# The helical face of a minibinder against a bacterial glutathione peroxidase

## The starting design and its seat on the target

The target was a glutathione peroxidase from *Corynebacterium*, a member of an enzyme family that reduces peroxides; the chain modelled may be one domain of the protein. Every structure and binding outcome described here was computed, and nothing was measured.

Target sequence: MTDNIRNIPLTLNDGTETTLNEIAGDNAVLLVNTASQCGLTPQYEGLQNLQDTYGQRGLTVVGAPCNQFKGQEPGSDEEIRDFVCTRFNATFPLLSKLEVNGPGAHPLYKELTKVADSAGEAGDVAWNFEKFLITPSGAVAARIRPRTEPQEPEVTAAIDATLATS

Starting design, a minibinder of 69 residues: MEVSDLISEEEFKSLPKKKLRRMFYSRLHRKFMKNLDEELDGEKMSVIIPLLDKYLAEFDKVYDKEKNQ

The predicted pose of the binder on its target:
């Protein structure tokens, strides 16, 4: 058990070993498990728009590619990076492909899935593009389910509130 | 499908290429999924991605043509 989930070891898409604290500094993090071949893949546009809007105000978006939902992220880390860059011109970091559910779940997601959403539901990640808003101190300010678009008021209000308290 | 079906003239004039391009791709993708009226697994999506890429290449051609005039 770690004292701060922002110090759990991670691997970036390019193989660099890191942590959320190293990726984001003092910024809040919007962590999203992603896929390239999902009906929700257009959410990458909204995620980049959040990065553009909030980046200078203390938000870092981080994508966590995951193939556990209908095999919708089958590519290599290189293929995933190429896809996201060439279609969405995304500037936020991607992690190396990881698991979010099950016995092989990344230690970060083993901690995150203990946190309930606004309806009081914790547990497994429900689908691609589930979102966790993590404060600079390492608390989870919000868990937002897959079909909520990145720029919906629920999401921007949570970001605004988190950034106002830091 | 034409670029003007997915990107308005005002948007085209007022936004940078990188933003227009991801808007176009996003809207194209959403339109295709709505027209298919079904959820597709990764294997089936891999057949569709090349078609979406073809339309994205057409966006690039239209954008470059308008900027070179």
């Amino acid at each position: 058990m770690t004292d701060n989930i922002r110090n759990i070891p991670l691997t970036l898409n390019d193989g660099t070993e890191t942590t959320l604290n190293e990726i984001a500094g003092d910024n809040a993090v919007l962590l999203v498990n992603t896929a390239s071949q999902c009906g929700l893949t257009p959410q990458y546009e909204g995620l980049q728009n959040l990065q553009d809007t909030y980046g200078q105000r203390g938000l870092t978006v981080v994508g966590a590619p995951c193939n556990q939902f209908k095999g919708q992220e089958p590519g290599s880390d290189e293929e995933i990076r190429d896809f996201v860059c060439t279609r969405f011109n995304a500037t936020f970091p991607l992690l190396s492909k990881l698991e979010v559910n099950g016995p092989g779940a990344h230690p970060l997601y083993k901690e995150l899935t203990k946190v309930a959403d606004s309806a009081g539901e914790a547990g497994d990640v429900a689908w691609n593009f589930e979102k966790f808003l993590i404060t600079p101190s390492g608390a989870v300010a919000a868990r937002i389910r897959p079909r909520t678009e990145p720029q919906e008021p629920e999401v921007t209000a949570a970001i605004d509130a988190t950034l106002a308290t830091s | 499908m034409e670029v003007s079906d997915l990107i308005s003239e005002e948007e085209f004039k007022s936004l940078p290429k990188k933003k227009l391009r991801r808007m176009f791709y996003s809207r194209l993708h959403r339109k295709f999924m709505k027209n298919l009226d079904e959820e597709l697994d990764g294997e089936k999506m891999s057949v569709i991605i090349p078609l979406l890429d073809k339309y994205l290449a057409e966006f690039d051609k239209v954008y470059d043509k308008e900027k070179n005039q």

In the predicted complex, the binder's helix 2 supplied most of the contacts. Its Arg22 formed a salt bridge with the target's Asp52 and packed on Glu45, Gln48 and Phe88, while Tyr25 lay against the target's Phe83, Arg87 and Phe88. Further along, Ser26 and His29 met the target around Pro42, and Arg30 paired with the target's Glu149. The binder's next loop placed Glu39 on the target's Trp127 and Asp41 on its Lys70. From helix 3, Met45 packed on the target's Gln37, and Asp53 formed a salt bridge with its Arg87. This starting design served as the first parent sequence.

## Helix 2 and the loop that follows it

The first variant combined Arg30Gln in helix 2, Asp41Ser in the loop and Asp53Glu in helix 3. Its engagement with the target likely faded sharply, so the parent sequence was kept. In the parent, Arg30 packed on the target's Pro42 and paired with Glu149, Asp41 packed on Lys70, and Asp53 paired with Arg87. The variant could not be placed reliably, so its new contacts are unknown. Gln and Ser are uncharged, which may have cost favourable charge pairing, but the three mutations cannot be separated.

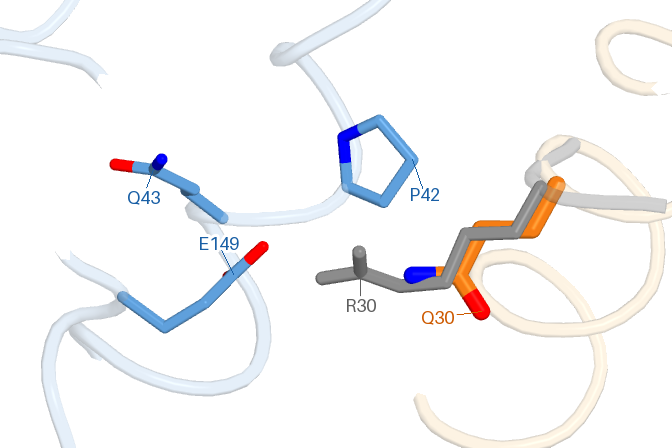
Close-up of Arg30Gln near the target's Pro42, Gln43 and Glu149, with the old side chain in gray, the new one in orange and the target's residues in blue. Here and below, any dashes link polar atoms that lie close in one sampled model; the discussion ignores those that don't recur across predictions.

The next variant carried Ser26Thr and His29Trp in helix 2 with Ser46Lys in helix 3. In the model, its interaction with the target was weakened, and the parent sequence stood. Thr26 still packed on the target's Pro42 and Glu45 but lost the hydrogen bond to Glu45. His29 had used its side chain to hydrogen-bond to the backbone of Cys38; Trp29 packed on Thr41, Pro42 and Phe83 instead. Ser46 had touched Gln37 only lightly, and Lys46 made no lasting contact. The backbone hydrogen bond between the binder's Gly42 and the target's Lys70 also disappeared. The added aromatic surface probably did not repay the lost polar contacts, though the shares are unresolved.

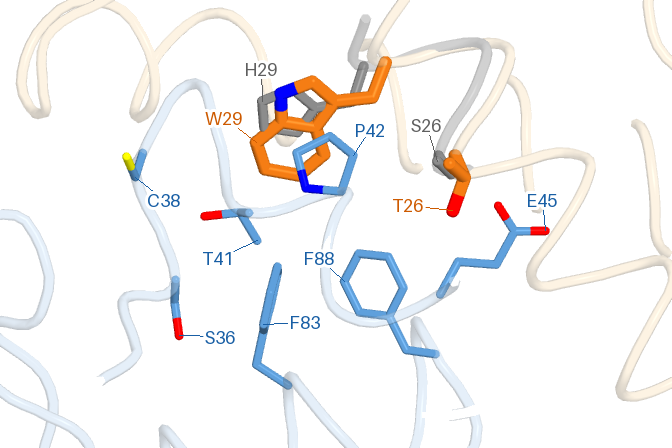
Close-up of His29Trp and Ser26Thr beside the target's Ser36, Cys38, Thr41, Pro42, Glu45, Phe83 and Phe88.

Arg22His was then tested alone in helix 2. This form of the binder was predicted to grip the target far less tightly, and Arg22 was retained. The parent's arginine packed on the target's Glu45, Gln48 and Phe88 and formed the salt bridge with Asp52. His22 instead hydrogen-bonded to the backbone of Thr86 and packed on Arg87, Phe88 and Asn89. Contacts from Lys18 to Asn89 and from Ser26 to Pro42 were lost as well. Histidine is smaller and carries less positive charge, so it was probably a poor replacement beside Asp52.

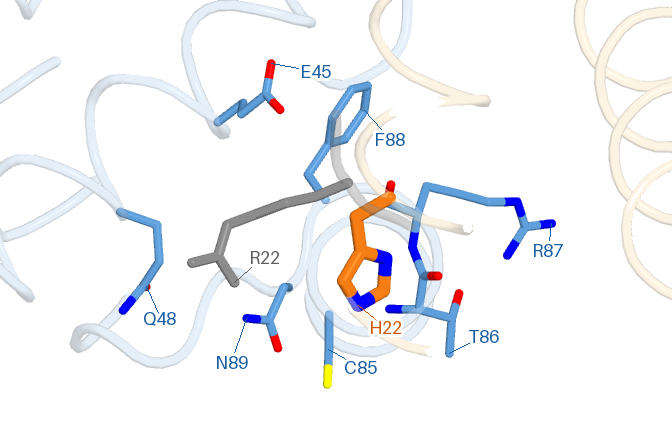
Close-up of Arg22His near the target's Glu45, Gln48, Cys85, Thr86, Arg87, Phe88 and Asn89.

Leu40Phe, also a single mutation, changed the loop. With it, the overall complex was predicted to be about as tightly bound, and the parent sequence was not replaced. The backbone of residue 40 hydrogen-bonded to the target's Gln72 before and after. Because that contact does not depend on the side chain, the position could plausibly accept a larger one. The Gly42 to Lys70 backbone bond was lost here too, without a clear predicted penalty.

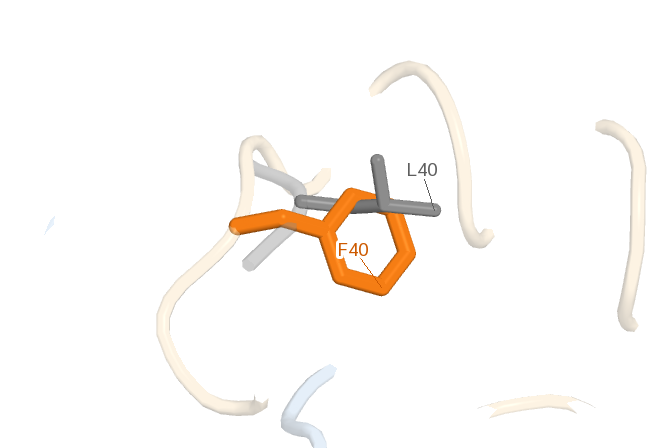
Close-up of Leu40Phe, with no target residue close enough to be drawn.

## Inside helix 2 and across to helix 3

Leu28Ile was a single mutation in helix 2. The variant's engagement with the target likely intensified, and Leu28Ile was carried forward into a new parent sequence. Neither Leu28 nor Ile28 made a lasting contact with the target, so the contacts do not explain the gain. An effect within the binder itself is possible but was not shown.

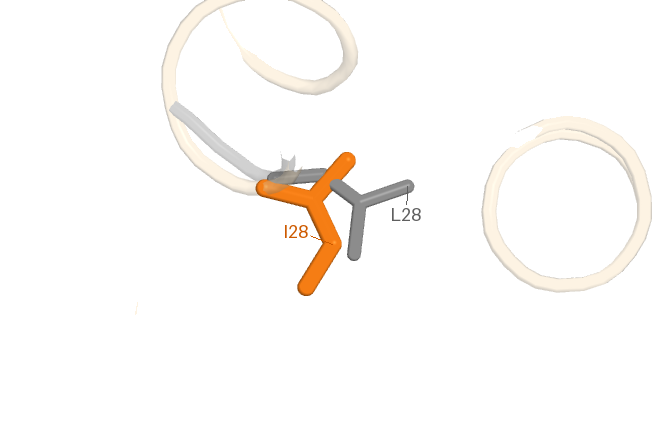
Close-up of Leu28Ile, with no target residue close enough to be drawn.

Arg30Phe returned to helix 2 as a single mutation. In this variant, the predicted interaction with the target was greatly weakened, and Arg30 stayed. The arginine had packed on the target's Pro42 and paired with Glu149; Phe30 kept only a faint touch on Pro42. An uncharged ring cannot form a salt bridge, which probably accounts for much of the loss.

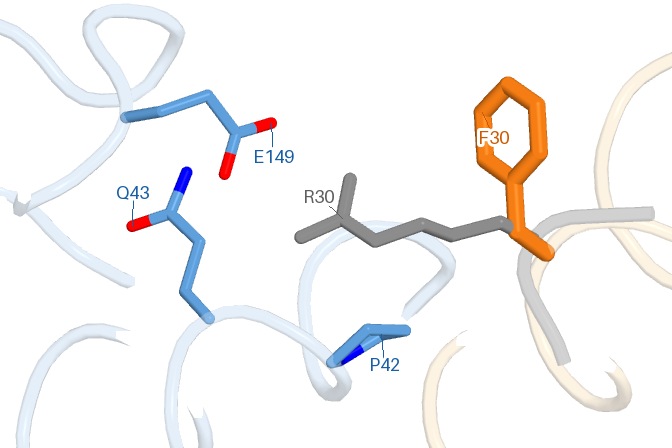
Close-up of Arg30Phe near the target's Pro42, Gln43 and Glu149.

The following variant joined Glu38Ile in the loop with Met45Leu and Asp53Pro in helix 3. This form was predicted to grip the target less tightly, and none of the three was adopted. Glu38 had only grazed the target's Leu40 and Gln72, and Ile38 made no lasting contact. Leu45 packed on Cys38 as well as Gln37. Pro53 still packed on Arg87 but, being uncharged, could not keep the salt bridge, a likely contributor to the loss. New hydrogen bonds from Arg22 to the backbone of Asn89 and from Tyr25 to Arg87 were offset by lost contacts at Lys18, His29 and Gly42.

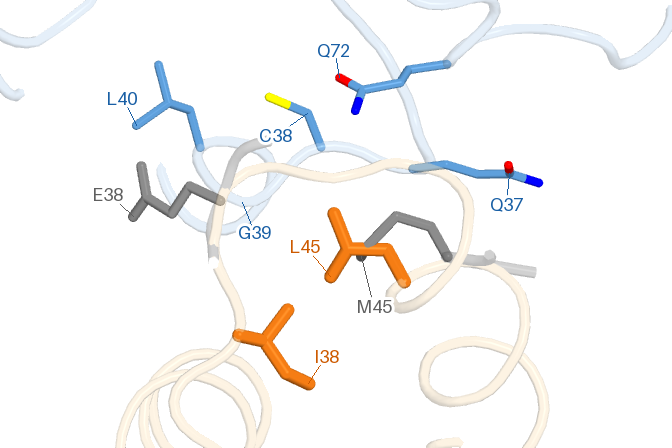
Close-up of Met45Leu and Glu38Ile near the target's Gln37, Cys38, Gly39, Leu40 and Gln72.

Tyr25Lys changed one residue at the centre of helix 2. With it, the overall complex seemed, by prediction, much more loosely bound, and Tyr25 was kept. The tyrosine had packed on the target's Phe83, Arg87 and Phe88, whereas the lysine variant had no dependable placement. Lysine lacks an aromatic ring and would bring positive charge towards Arg87, a probable mismatch.

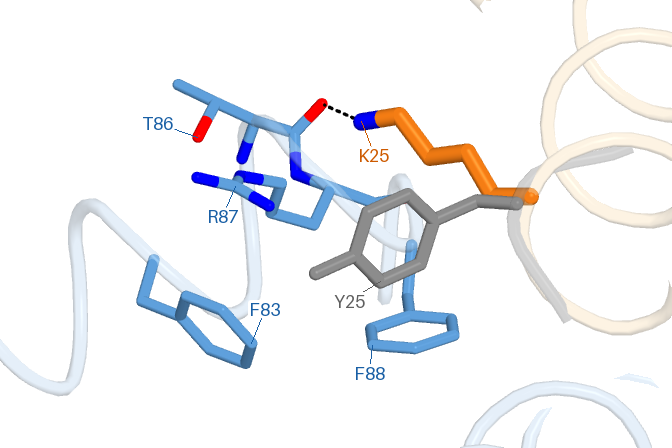
Close-up of Tyr25Lys near the target's Phe83, Thr86, Arg87 and Phe88.

## Helix 3 and the Ser26–His29 patch

Lys44Gln, Pro50Lys and Leu52Ala were introduced together in helix 3. The variant's engagement with the target likely intensified, and all three joined Leu28Ile in the parent sequence. None of these residues held a lasting target contact before or after, but nearby Ile49 now packed on the target's Phe83. Proline usually disfavours the interior of a helix, so its removal may have helped; the individual contributions remain unknown.

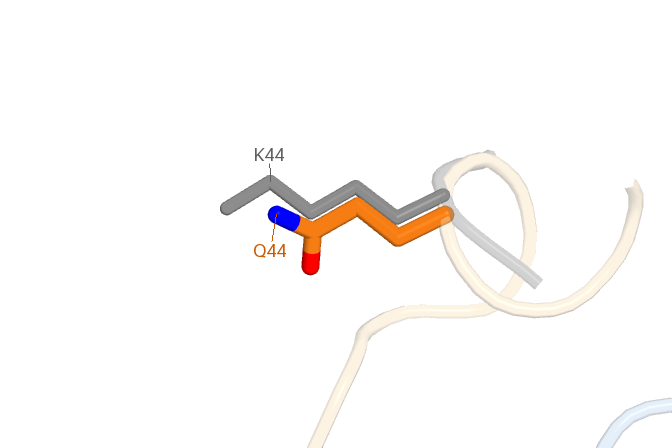
Close-up of Lys44Gln, with no target residue close enough to be drawn.

Ser26Ala and His29Leu in helix 2 were next combined with Glu39Gln in the loop. In this variant, the modelled interaction with the target was greatly weakened, and the parent sequence was unchanged. In the parent, Ser26 hydrogen-bonded to the target's Glu45, His29 to the backbone of Cys38, and Glu39 packed on Trp127 while pairing with Arg147. The variant's own contacts could not be read with confidence. Ala and Leu cannot hydrogen-bond through their side chains, which may have contributed.

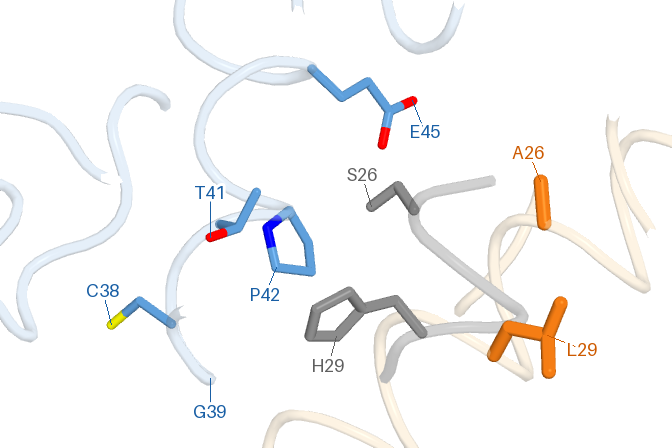
Close-up of His29Leu and Ser26Ala, laid onto the earlier design's pose, near the target's Cys38, Gly39, Thr41, Pro42 and Glu45.

Tyr55His was tested alone in helix 3. This form was predicted to grip the target about as tightly, and Tyr55 was kept. Neither residue made a lasting contact with the target, which is consistent with the small effect.

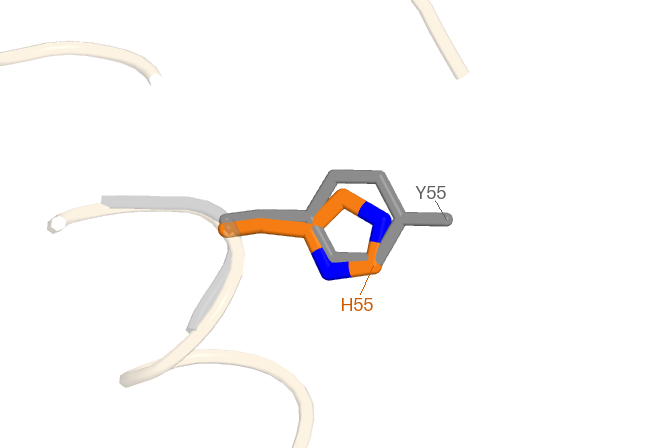
Close-up of Tyr55His, with no target residue close enough to be drawn.

Three helix 2 mutations then came together: Met23Ile, Ser26Arg and His29Tyr. With them, the overall complex seemed, in the prediction, much more loosely bound, and the parent sequence remained. Met23 had packed on the target's Glu45, next to the contacts of Ser26 and His29 already described. No replacement could be placed reliably. Arginine is far larger than serine and may have crowded the patch, but no single mutation can be blamed.

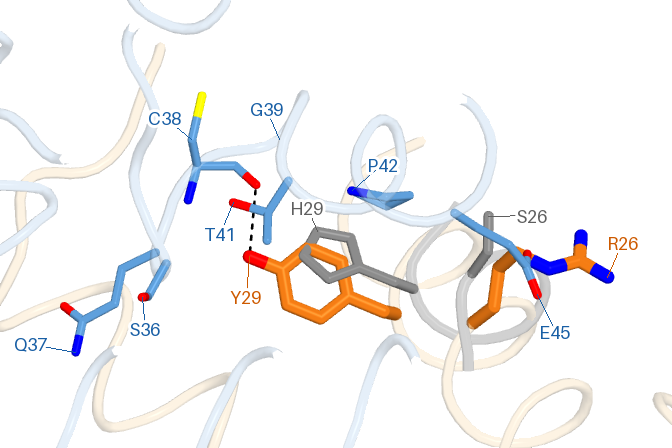
Close-up of His29Tyr and Ser26Arg near the target's Ser36, Gln37, Cys38, Gly39, Thr41, Pro42 and Glu45.

## The length of helix 2 and its partners

Lys17Tyr lay near the start of helix 2. The variant's engagement with the target likely remained about steady, and Lys17 was retained. Neither side chain held a lasting target contact, so a small effect was unsurprising.

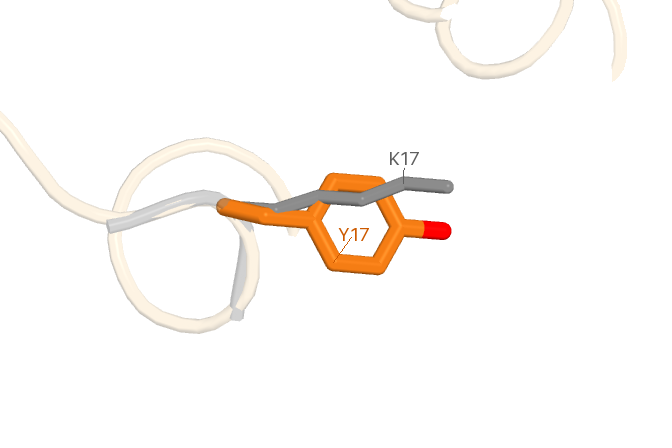
Close-up of Lys17Tyr, with no target residue close enough to be drawn.

Arg22Met and Ser26Asn were paired with Leu56Trp in helix 3. In this variant, the predicted interaction with the target was greatly weakened, and the parent sequence was kept. Met22 packed on the target's Glu45, Phe88 and Asn89 but lost the salt bridge with Asp52 and a hydrogen bond to the backbone of Phe88. Asn26 kept its hydrogen bond to Glu45, while Trp56 lost Leu56's packing on Arg87. Elsewhere, the binder's Arg30 lost its bond with Glu149, and its Arg21 came close to the like-charged Arg87. The missing charge at position 22 probably mattered, although the effects were combined.

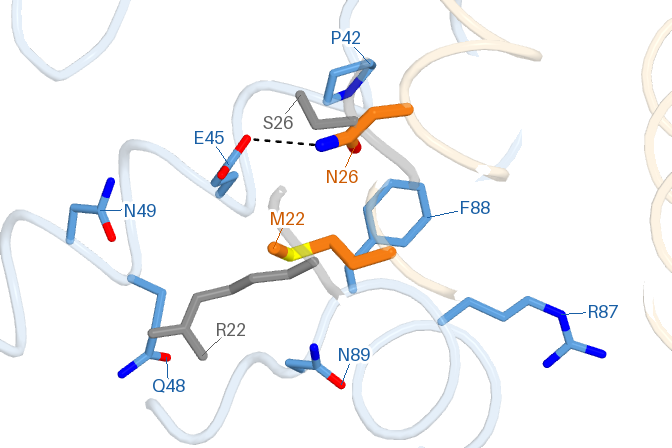
Close-up of Arg22Met and Ser26Asn near the target's Pro42, Glu45, Gln48, Asn49, Arg87, Phe88 and Asn89.

Another variant combined Met23Pro and Tyr25Phe in helix 2 with Leu40Ala in the loop. This form was predicted to grip the target far less tightly, and no mutation was carried forward. Phe25 preserved the packing on the target's Phe83, Arg87 and Phe88, and Ala40 preserved the backbone bond to Gln72. Pro23 only grazed Glu45, and contacts from Lys18 and Ser26 were lost. Proline may have disturbed the helix, though the variant does not isolate it.

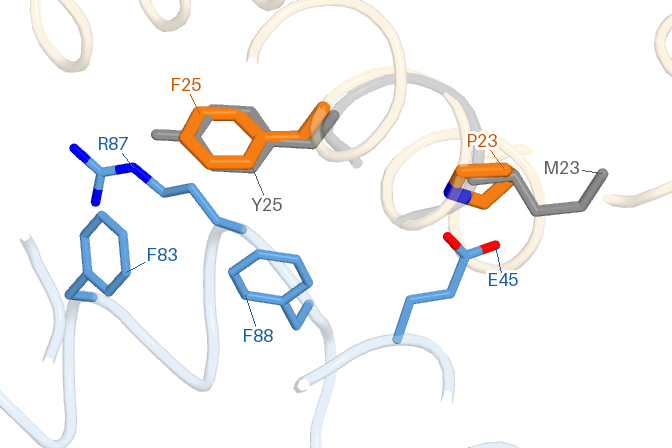
Close-up of Tyr25Phe and Met23Pro near the target's Glu45, Phe83, Arg87 and Phe88.

Arg21Ala and His29Phe were tested with Glu39Lys. With them, the overall complex seemed, by computation, much more loosely bound, and the parent sequence was retained. Arg21 had hydrogen-bonded through its side chain to the backbone of the target's Thr86, alongside the established roles of His29 and Glu39. The new contacts were not resolved with confidence. Lysine at position 39 would place positive charge near Arg147, one plausible source of the loss among three.

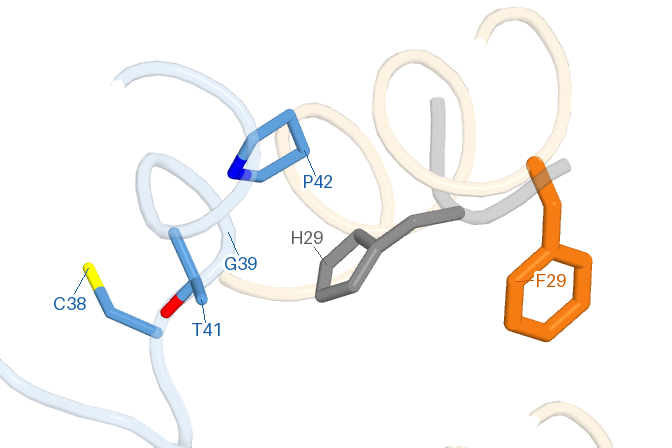
Close-up of His29Phe, laid onto the earlier design's pose, near the target's Cys38, Gly39, Thr41 and Pro42.

## The resulting design

The best design overall carried Leu28Ile, Lys44Gln, Pro50Lys and Leu52Ala, and was predicted to bind better than the starting design. Its modelled interface kept the original helix 2 contacts and added, among others, a salt bridge from Glu39 to the target's Arg147 and packing of Ile49 on Phe83.

Best design: MEVSDLISEEEFKSLPKKKLRRMFYSRIHRKFMKNLDEELDGEQMSVIIKLADKYLAEFDKVYDKEKNQ

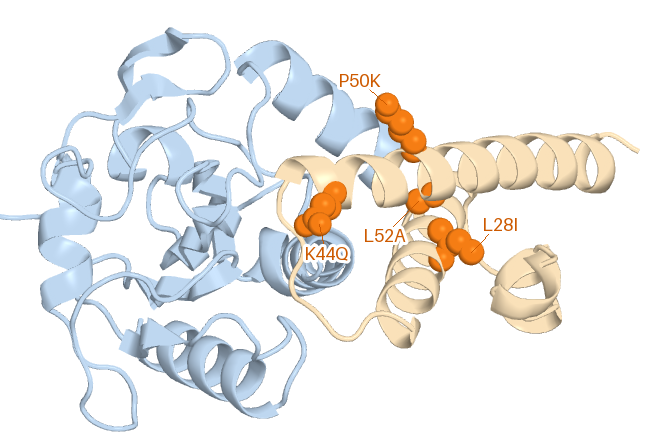
The whole final complex, with the target in pale blue, the binder in pale orange and the side chains that differ from the start shown as orange spheres.

## What this target wants from a binder

The predictions favoured a helix 2 that presents positive charge at two places. Arg22, facing the target's Asp52, and Arg30, facing Glu149, each led to a large predicted loss when replaced singly, by His and Phe respectively. Position 25 favoured an aromatic side chain against Phe83, Arg87 and Phe88, and lysine there is best avoided. Phenylalanine kept that packing, but only in a combination that fared poorly, so the value of the tyrosine hydroxyl remains open.

Around the target's Pro42, Glu45 and Cys38, the predictions favoured keeping the small, polar Ser26 and the hydrogen-bonding His29. Every variant that changed them fell behind, but always with other mutations present. The same caution applies to the acidic residues Glu39, facing Arg147, and Asp53, facing Arg87: keeping their negative charge is sensible, not proven. Proline within helix 2 also looks risky.

More freedom appeared away from direct side-chain contacts. Positions 17, 40 and 55 tolerated single substitutions with little predicted change, while Leu28Ile and the joint changes at 44, 50 and 52 brought predicted gains. For this target, the predictions therefore favour preserving the charged and aromatic contacts of helix 2 while seeking improvement at positions that do not touch the target.